# Substitutions in a nanobody modelled against a response regulator receiver protein

The target is a response regulator receiver protein from Alphaproteobacteria.

Target sequence: MGRALRIAVVVEDDRAVRDLAAAILEETDLQVVEVESGEEALYHLKQHAEEVELVFTDVRLPCLFDGVDLARAISTRWPWIKVVVTSGAPGDRLNHLPTSATYLPKPWSALDVLIAAERAGQAL

Starting nanobody, numbered sequentially along the chain: QVQLVESGGGLVQPGRSLRLSCAASGYTDSDDIWAWYRQAPGKQRELVASIDSDGYAKYADSVKGRFTISRDNGKNTVYLQMNSLKPEDTAVYYCNVILGDYWGQGTQVTVSS

The predicted pose of the binder on its target:
């Protein structure tokens, strides 16, 4: 029965985008945790990674540890966690994503988010 | 045993330079991200600069253009060149390897007029 601690961590500094991504993912069976920075996400993962199924992160974040850094850390340390990385400005940083991360360009629809979240687990 | 050792801190006048070093022993993960943090008295520890395994460097806005992080591939060492130092840069500076989660003991930098 009901111990479904399958967590999605949404990492986004823009409140409107963060709220929208969280609302979309809450339509699934995932419990959503919202954070505003890569450092806050990393802190959460260090405490709770066994409960996290998905990280949905923007590339650009307010502090130094950006979404690409976060994706690389997850790939190395918590490889079972699915990672979706989203950006409106692709730039050179995307060349540094781990192959296991799924890229979702902005603008995205609710369906785009849900498909990316499903497919992240299949990308190895 | 893993040990990160910072060096190069000290007391300097505003506008001068210091170069910090951080050498690791017992830790050799070349894919890790190195970071410098600082903590001023009564404040939270803040990330100052980071450098990943590809050499991509990032800086806090407060130090951008003045500080340079670099990494010596062969020496398991990271450096922080601090130019144009200001009193606001006064803090204990810590190095850290992010994935390994190891920290140095810190080195004091004091910028005093």
């Amino acid at each position: 029965m009901g111990r479904a601690l399958r967590i999605a961590v949404v990492v986004e500094d823009d409140r409107a985008v963060r709220d929208l991504a969280a609302a979309i993912l809450e339509e699934t069976d995932l419990q959503v945790v919202e954070v505003e920075s890569g450092e806050e996400a990393l802190y959460h993962l260090k405490q709770h990674a066994e409960e996290v199924e998905l990280v949905f992160t923007d590339v650009r974040l307010p502090c130094l540890f950006d979404g690409v850094d976060l994706a690389r850390a997850i790939s190395t340390r918590w490889p079972w966690i699915k990672v979706v990385v989203t950006s409106g400005a692709p730039g050179d940083r995307l060349n540094h994503l781990p192959t296991s991360a799924t890229y979702l360009p902005k603008p995205w629809s609710a369906l785009d988010v849900l498909i990316a979240a499903e497919r992240a687990g299949q990308a190895l | 045993q893993v040990q990160l050792v910072e060096s190069g801190g000290g007391l300097v006048q505003p506008g001068r330079s210091l170069r910090l070093s951080c050498a690791a022993s017992g830790y050799t993960d070349s894919d890790d991200i190195w970071a410098w943090y600082r903590q001023a008295p009564g404040k939270q520890r803040e990330l100052v600069a980071s450098i990943d395994s590809d050499g991509y460097a990032k800086y806090a806005d407060s130090v951008k253009g003045r500080f340079t992080i670099s990494r010596d591939n062969g020496k398991n060492t990271v450096y922080l060149q601090m130019n144009s130092l200001k009193p606001e840069d006064t803090a204990v500076y810590y190095c850290n390897v992010i994935l390994g989660d190891y920290w140095g003991q810190g080195t004091q930098v004091t910028v005093s007029s």

Nothing here is measured in the laboratory: every structure and every effect on binding is a computed prediction.

## 1. Asp54 to Asn, Leu99 to Ser and Asp101 to Ser

Together, these substitutions are predicted to bind worse than the starting nanobody, which remains the reference. In the reference, Asp54 in CDR2 forms a salt bridge with target Arg72. In CDR3, Leu99 rests against target Ala73 and Thr76, and Asp101 pairs with target Lys46. The variant gives up negative charge and hydrophobic surface at once and cannot be placed reliably, so no single cause can be identified.

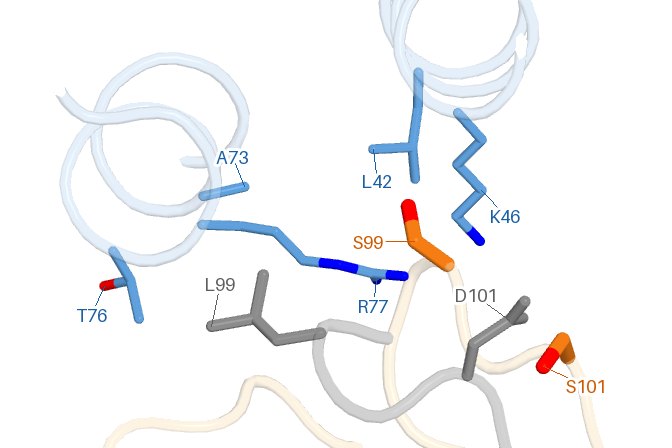
Leu99 to Ser and Asp101 to Ser, overlaid on the reference pose near target Lys46, Ala73, Thr76 and Arg77, with old side chains gray, new ones orange and target residues blue. Dashes in these pictures mark polar contacts in a single prediction; the text follows the consensus of the predictions, so the two can differ.

## 2. Lys58 to Arg, Leu99 to Ile and Gly100 to Asp

Computed binding goes up, and this variant becomes the reference. Arg58 in CDR2 keeps the lysine's salt bridges to target Asp66 and Asp69 and lies more closely against Asp66. Ile99 rests against target Ala73 and Arg77. Whereas Gly100 only grazes that arginine, Asp100 forms a salt bridge with it, although binder Asp52 loses its pairing with target Arg93. Better charge matching plausibly helps, but this comparison cannot apportion the credit.

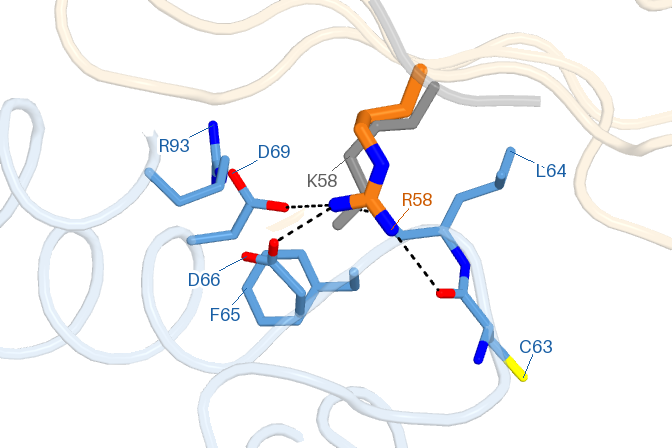
Lys58 to Arg beside target Leu64, Asp66, Asp69 and Arg93.

## 3. Ile33 to Val

This CDR1 substitution is predicted to strengthen binding greatly and is carried into the new reference. Valine touches the same target residues as isoleucine, Phe65 and Asp69, so the visible gains lie in CDR2. Binder Ser50 gains a hydrogen bond to the backbone of target Leu64, while binder Asp52 and Asp54 regain their links to target Arg93 and His96, respectively. The smaller side chain may let the neighbouring loop settle more closely.

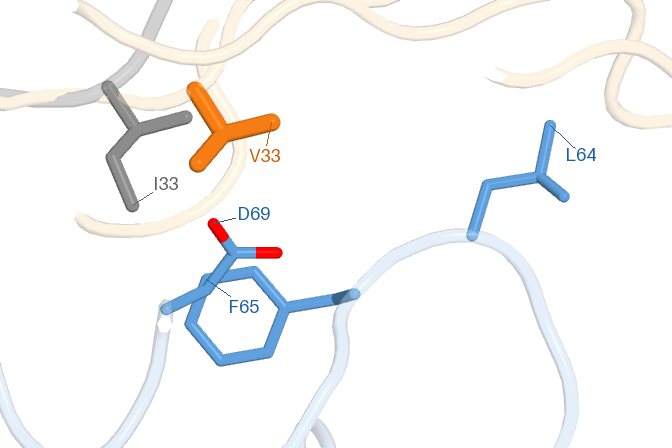
Ile33 to Val beside target Leu64, Phe65 and Asp69.

## 4. Asp52 to Ser

Computed binding is essentially unchanged, and the reference keeps its aspartate. Asp52 in CDR2 forms salt bridges with target Arg72 and Arg93 but sits near the similarly charged target Asp69. Serine instead hydrogen-bonds to Asp69 and Arg93, while binder Asp54 switches from Arg72 to Arg93. Relief of repulsion appears to offset the lost attraction.

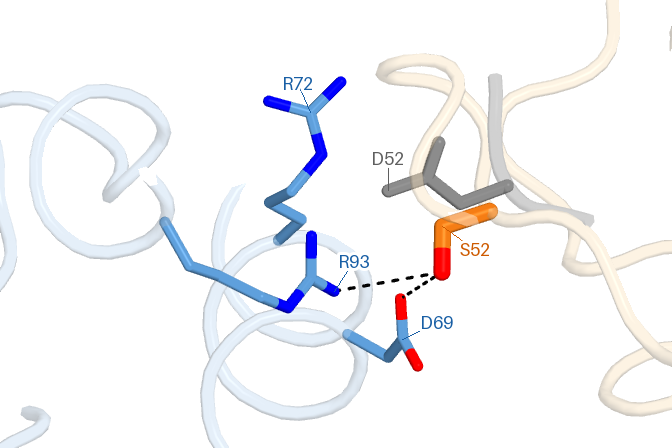
Ser replacing Asp52 among target Asp69, Arg72 and Arg93.

## 5. Arg58 to Lys

Restoring lysine is predicted to weaken binding, so arginine stays. Both residues contact target Leu64 and pair with target Asp66 and Asp69. Elsewhere, binder Ser50 loses its hydrogen bond to Leu64 and binder Asp52 its salt bridge to target Arg72, although binder Asp31 gains a hydrogen bond to target Thr76. Arginine's broad, flat guanidinium group may hold CDR2 in a more favourable position.

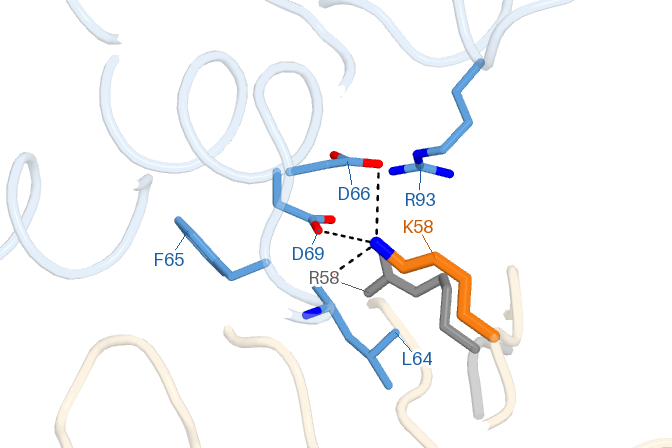
Arg58 to Lys near target Leu64, Asp66 and Asp69.

## 6. Ser50 to Gly, Asp54 to Arg and Tyr56 to Ser

This CDR2 variant is predicted to bind much worse and is set aside. No dependable pose emerges, so the explanation rests on the reference. Glycine lacks the hydroxyl that Ser50 offers the backbone of target Leu64, and serine lacks the ring that Tyr56 lays against target Arg93. Arg54 would also bring positive charge to where aspartate pairs with target Arg72. Any of these could contribute.

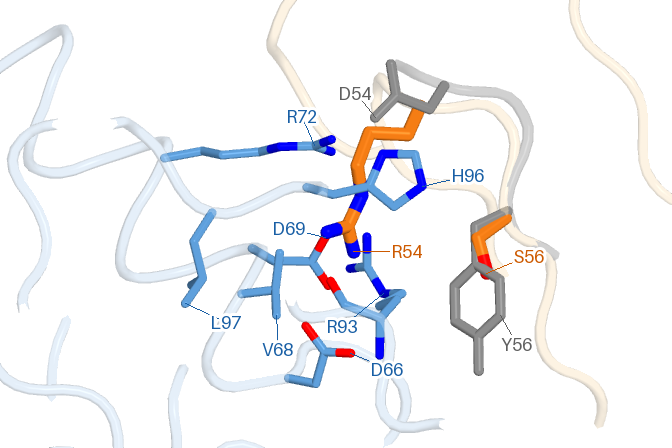
Asp54 to Arg and Tyr56 to Ser, overlaid on the reference pose near target Arg72, Arg93 and His96.

## 7. Arg58 to Tyr

With tyrosine here, computed binding goes down sharply, and the reference is retained. The variant's position on the target is uncertain. A neutral aromatic ring cannot reproduce the arginine's salt bridges to target Asp66 and Asp69, which probably leaves this acidic patch poorly compensated.

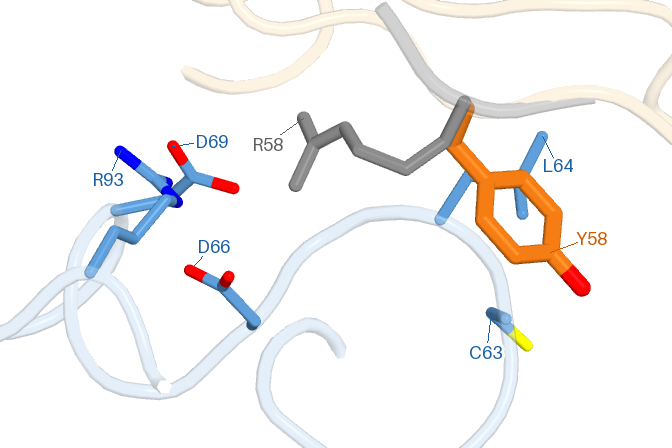
Arg58 to Tyr, overlaid on the reference pose near target Leu64, Asp66 and Asp69.

## 8. Arg58 to Asn

Asparagine is predicted to weaken binding severely and is not adopted. It still touches target Leu64, but the hydrogen bond to that residue's backbone and the salt bridges to target Asp66 and Asp69 disappear. Removing a positive charge from beside target Arg93 evidently does not make up for this. The position seems to need both reach and charge.

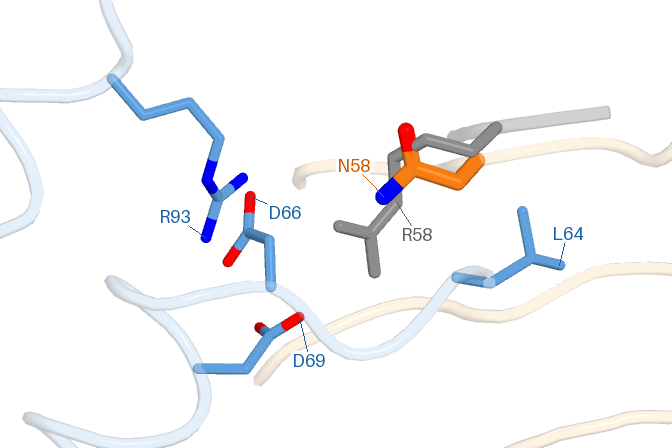
Arg58 to Asn beside target Leu64, Asp66, Asp69 and Arg93.

## 9. Tyr56 to Thr

The threonine variant is predicted to bind far worse, leaving the reference as it is. Tyr56 lies against target Arg93, whereas the short threonine hardly reaches it. An aromatic ring offers arginine a broad surface and the possibility of a cation–π interaction, which a small hydroxyl-bearing residue cannot supply.

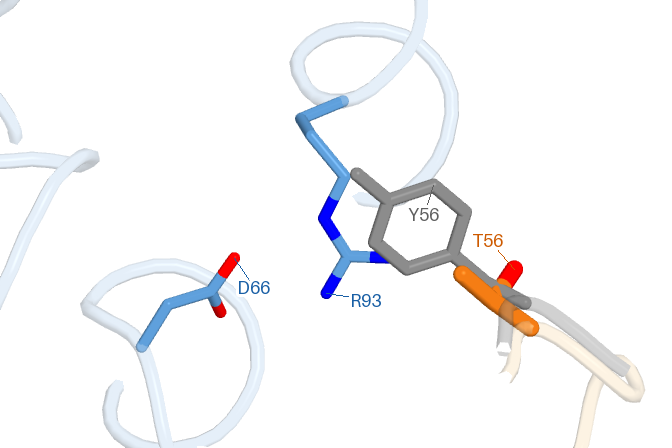
Tyr56 to Thr near target Asp66 and Arg93.

## 10. Arg58 to Lys, Ile98 to Phe and Ile99 to Leu

Computed binding goes down steeply, and none of these substitutions is kept. In the reference, Ile98 and Ile99 in CDR3 both touch target Phe65, and Ile99 also meets target Ala73 and Arg77. Reshaping these side chains may spoil that fit, but the variant has no trustworthy pose to inspect. Lys58 is already unfavourable alone, so the contribution of the CDR3 substitutions is unresolved.

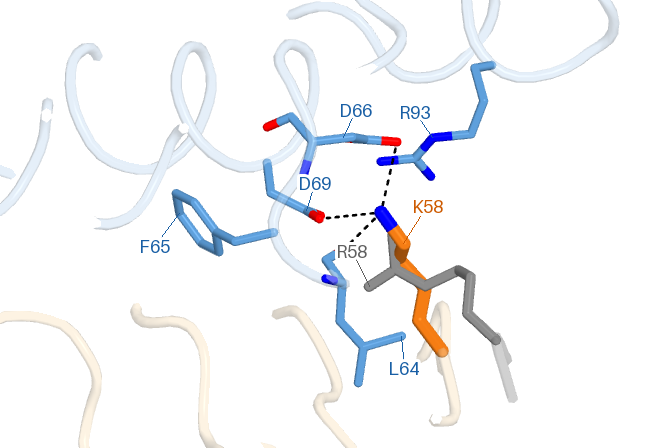
Arg58 to Lys near target Leu64, Phe65, Asp66 and Asp69.

## 11. Asp101 to Tyr

A large weakening of binding is predicted, so Asp101 stays. In the reference, this aspartate makes only marginal contact with target Lys46. Tyrosine lies against the lysine, and the backbone of binder Ile99 gains a hydrogen bond to target Arg77. These contacts do not explain the decline, though losing negative charge near Lys46 might matter.

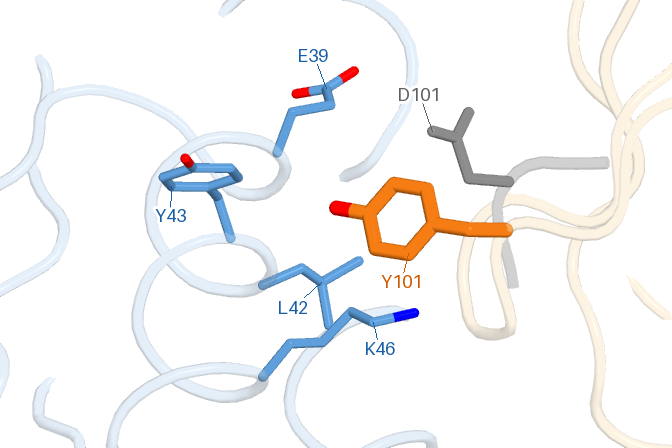
Asp101 to Tyr near target Glu39, Leu42, Tyr43 and Lys46.

## 12. Ile98 to Arg

Arginine at this CDR3 position is predicted to bind better, and the variant becomes the reference. Like isoleucine, it rests against target Phe65, but it also hydrogen-bonds to the backbone of target Cys63. Its long side chain appears to preserve the packing while delivering a hydrogen-bond donor to the same target loop.

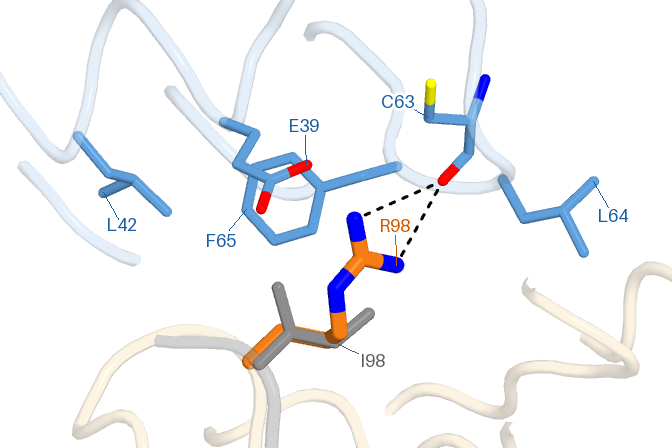
Ile98 to Arg beside target Cys63, Leu64 and Phe65.

## 13. Asp31 to Arg, Asp32 to Pro and Tyr56 to Lys

These substitutions are predicted to weaken binding greatly, and the reference stands. In its CDR1, Asp31 lies against target Arg72 and Asp32 brushes target Arg77, while Tyr56 in CDR2 covers target Arg93. The variant would bring positive charges toward Arg72 and Arg93, and proline could constrain CDR1. Without a reliable model of the complex, these remain possibilities that cannot be separated.

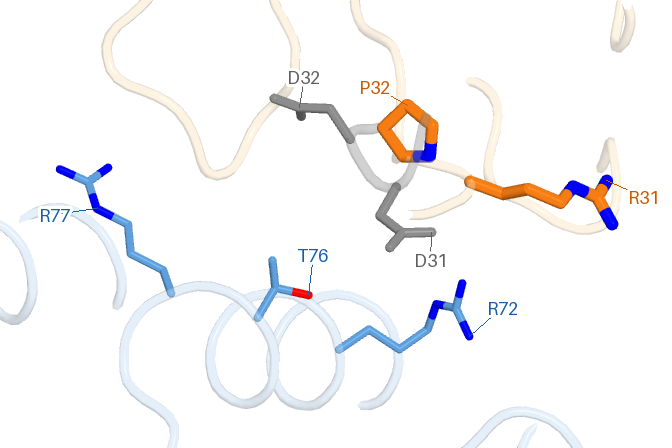
Asp31 to Arg and Asp32 to Pro near target Arg72, Thr76 and Arg77.

## 14. Arg58 to Lys

Now tested alongside Arg98, lysine makes computed binding go down markedly, and Arg58 is retained. Lys58 preserves the contact with target Leu64 and the salt bridges to target Asp66 and Asp69, so the contacts do not account for the size of the loss. The repeated preference for arginine suggests that its shape matters as well as its charge.

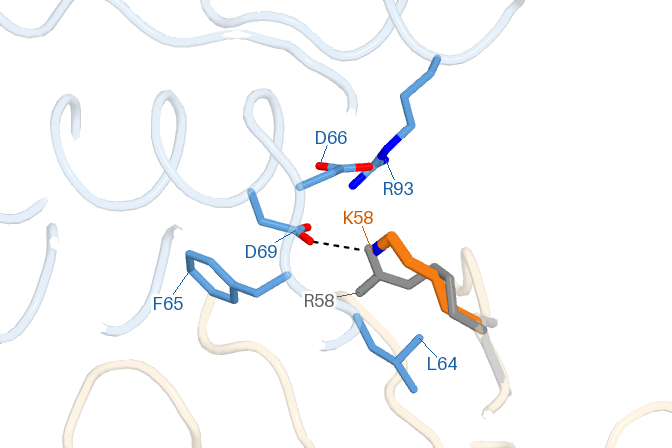
Arg58 to Lys among target Leu64, Asp66, Asp69 and Arg93.

## 15. Val33 to Trp, Asp54 to Ser and Arg98 to Trp

The combination is predicted to bind much worse and is not carried forward. Val33 and Arg98 both meet target Phe65, where bulky tryptophans could cause crowding. Ser54 also cannot form the aspartate's salt bridge to target Arg72. No convincing pose is found, and no substitution can be blamed individually.

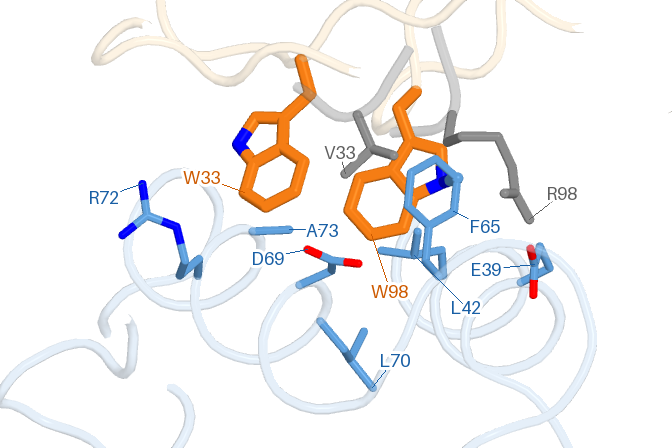
Arg98 to Trp and Val33 to Trp near target Phe65, Asp69, Arg72 and Ala73.

## 16. Asp32 to Phe

Computed binding goes down with phenylalanine, so the reference keeps Asp32. The aspartate only skims target Arg77, and the ring finds no consistent partner on the target. Binder Ile99 also loses contact with target Phe65. The substitution may therefore disturb CDR3 indirectly while offering nothing in return.

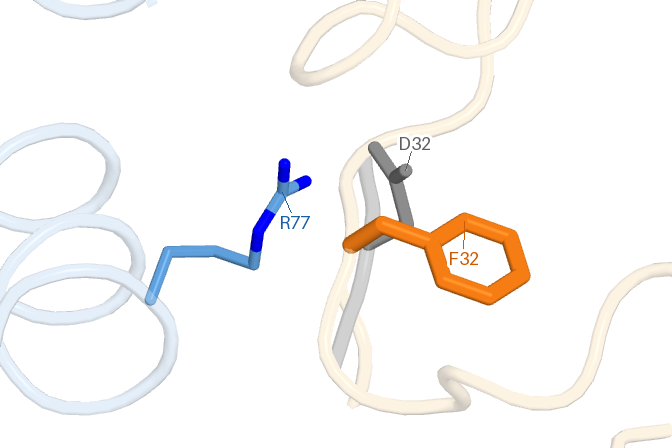
Asp32 to Phe near target Arg77.

## The final design and what the target favours

The best design is variant 12, which carries Ile33 to Val, Lys58 to Arg, Ile98 to Arg, Leu99 to Ile and Gly100 to Asp. It is predicted to bind far better than the starting nanobody, and its interface is modelled with confidence.

Final sequence: QVQLVESGGGLVQPGRSLRLSCAASGYTDSDDVWAWYRQAPGKQRELVASIDSDGYARYADSVKGRFTISRDNGKNTVYLQMNSLKPEDTAVYYCNVRIDDYWGQGTQVTVSS

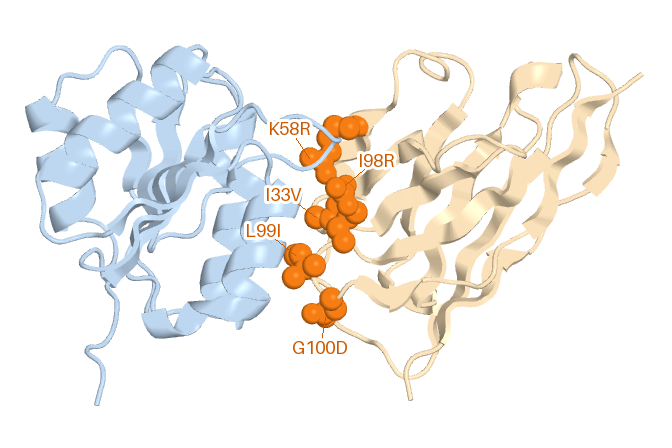
The final complex, with the target pale blue, the binder pale orange and side chains that differ from the start shown as orange spheres.

The predictions favour a binder that grips the target loop from Cys63 to Asp66 and matches the charges on the adjacent helices. Binder position 58 calls for arginine, which pairs with target Asp66 and Asp69, and position 56 for an aromatic ring against target Arg93. Around target Phe65, compact valine is preferred at binder position 33, and arginine at 98 combines packing with a hydrogen bond to the target backbone. Binder Leu47, Ser50 and Ile99 complete the contacts with this loop.

Acidic side chains appear to suit the target's exposed arginines: binder Asp52 and Asp54 meet Arg72, and binder Asp29 and Asp100 meet Arg77. Of these, only Asp52 is tested alone, and serine serves about equally well there.

The predictions argue against lysine or the neutral residues tried at binder position 58, against a short side chain at 56, and against aromatic rings in place of binder Asp32 or Asp101. They also disfavour combinations that point positive charge at the target's arginines or add bulk around its Phe65, although those effects are not isolated.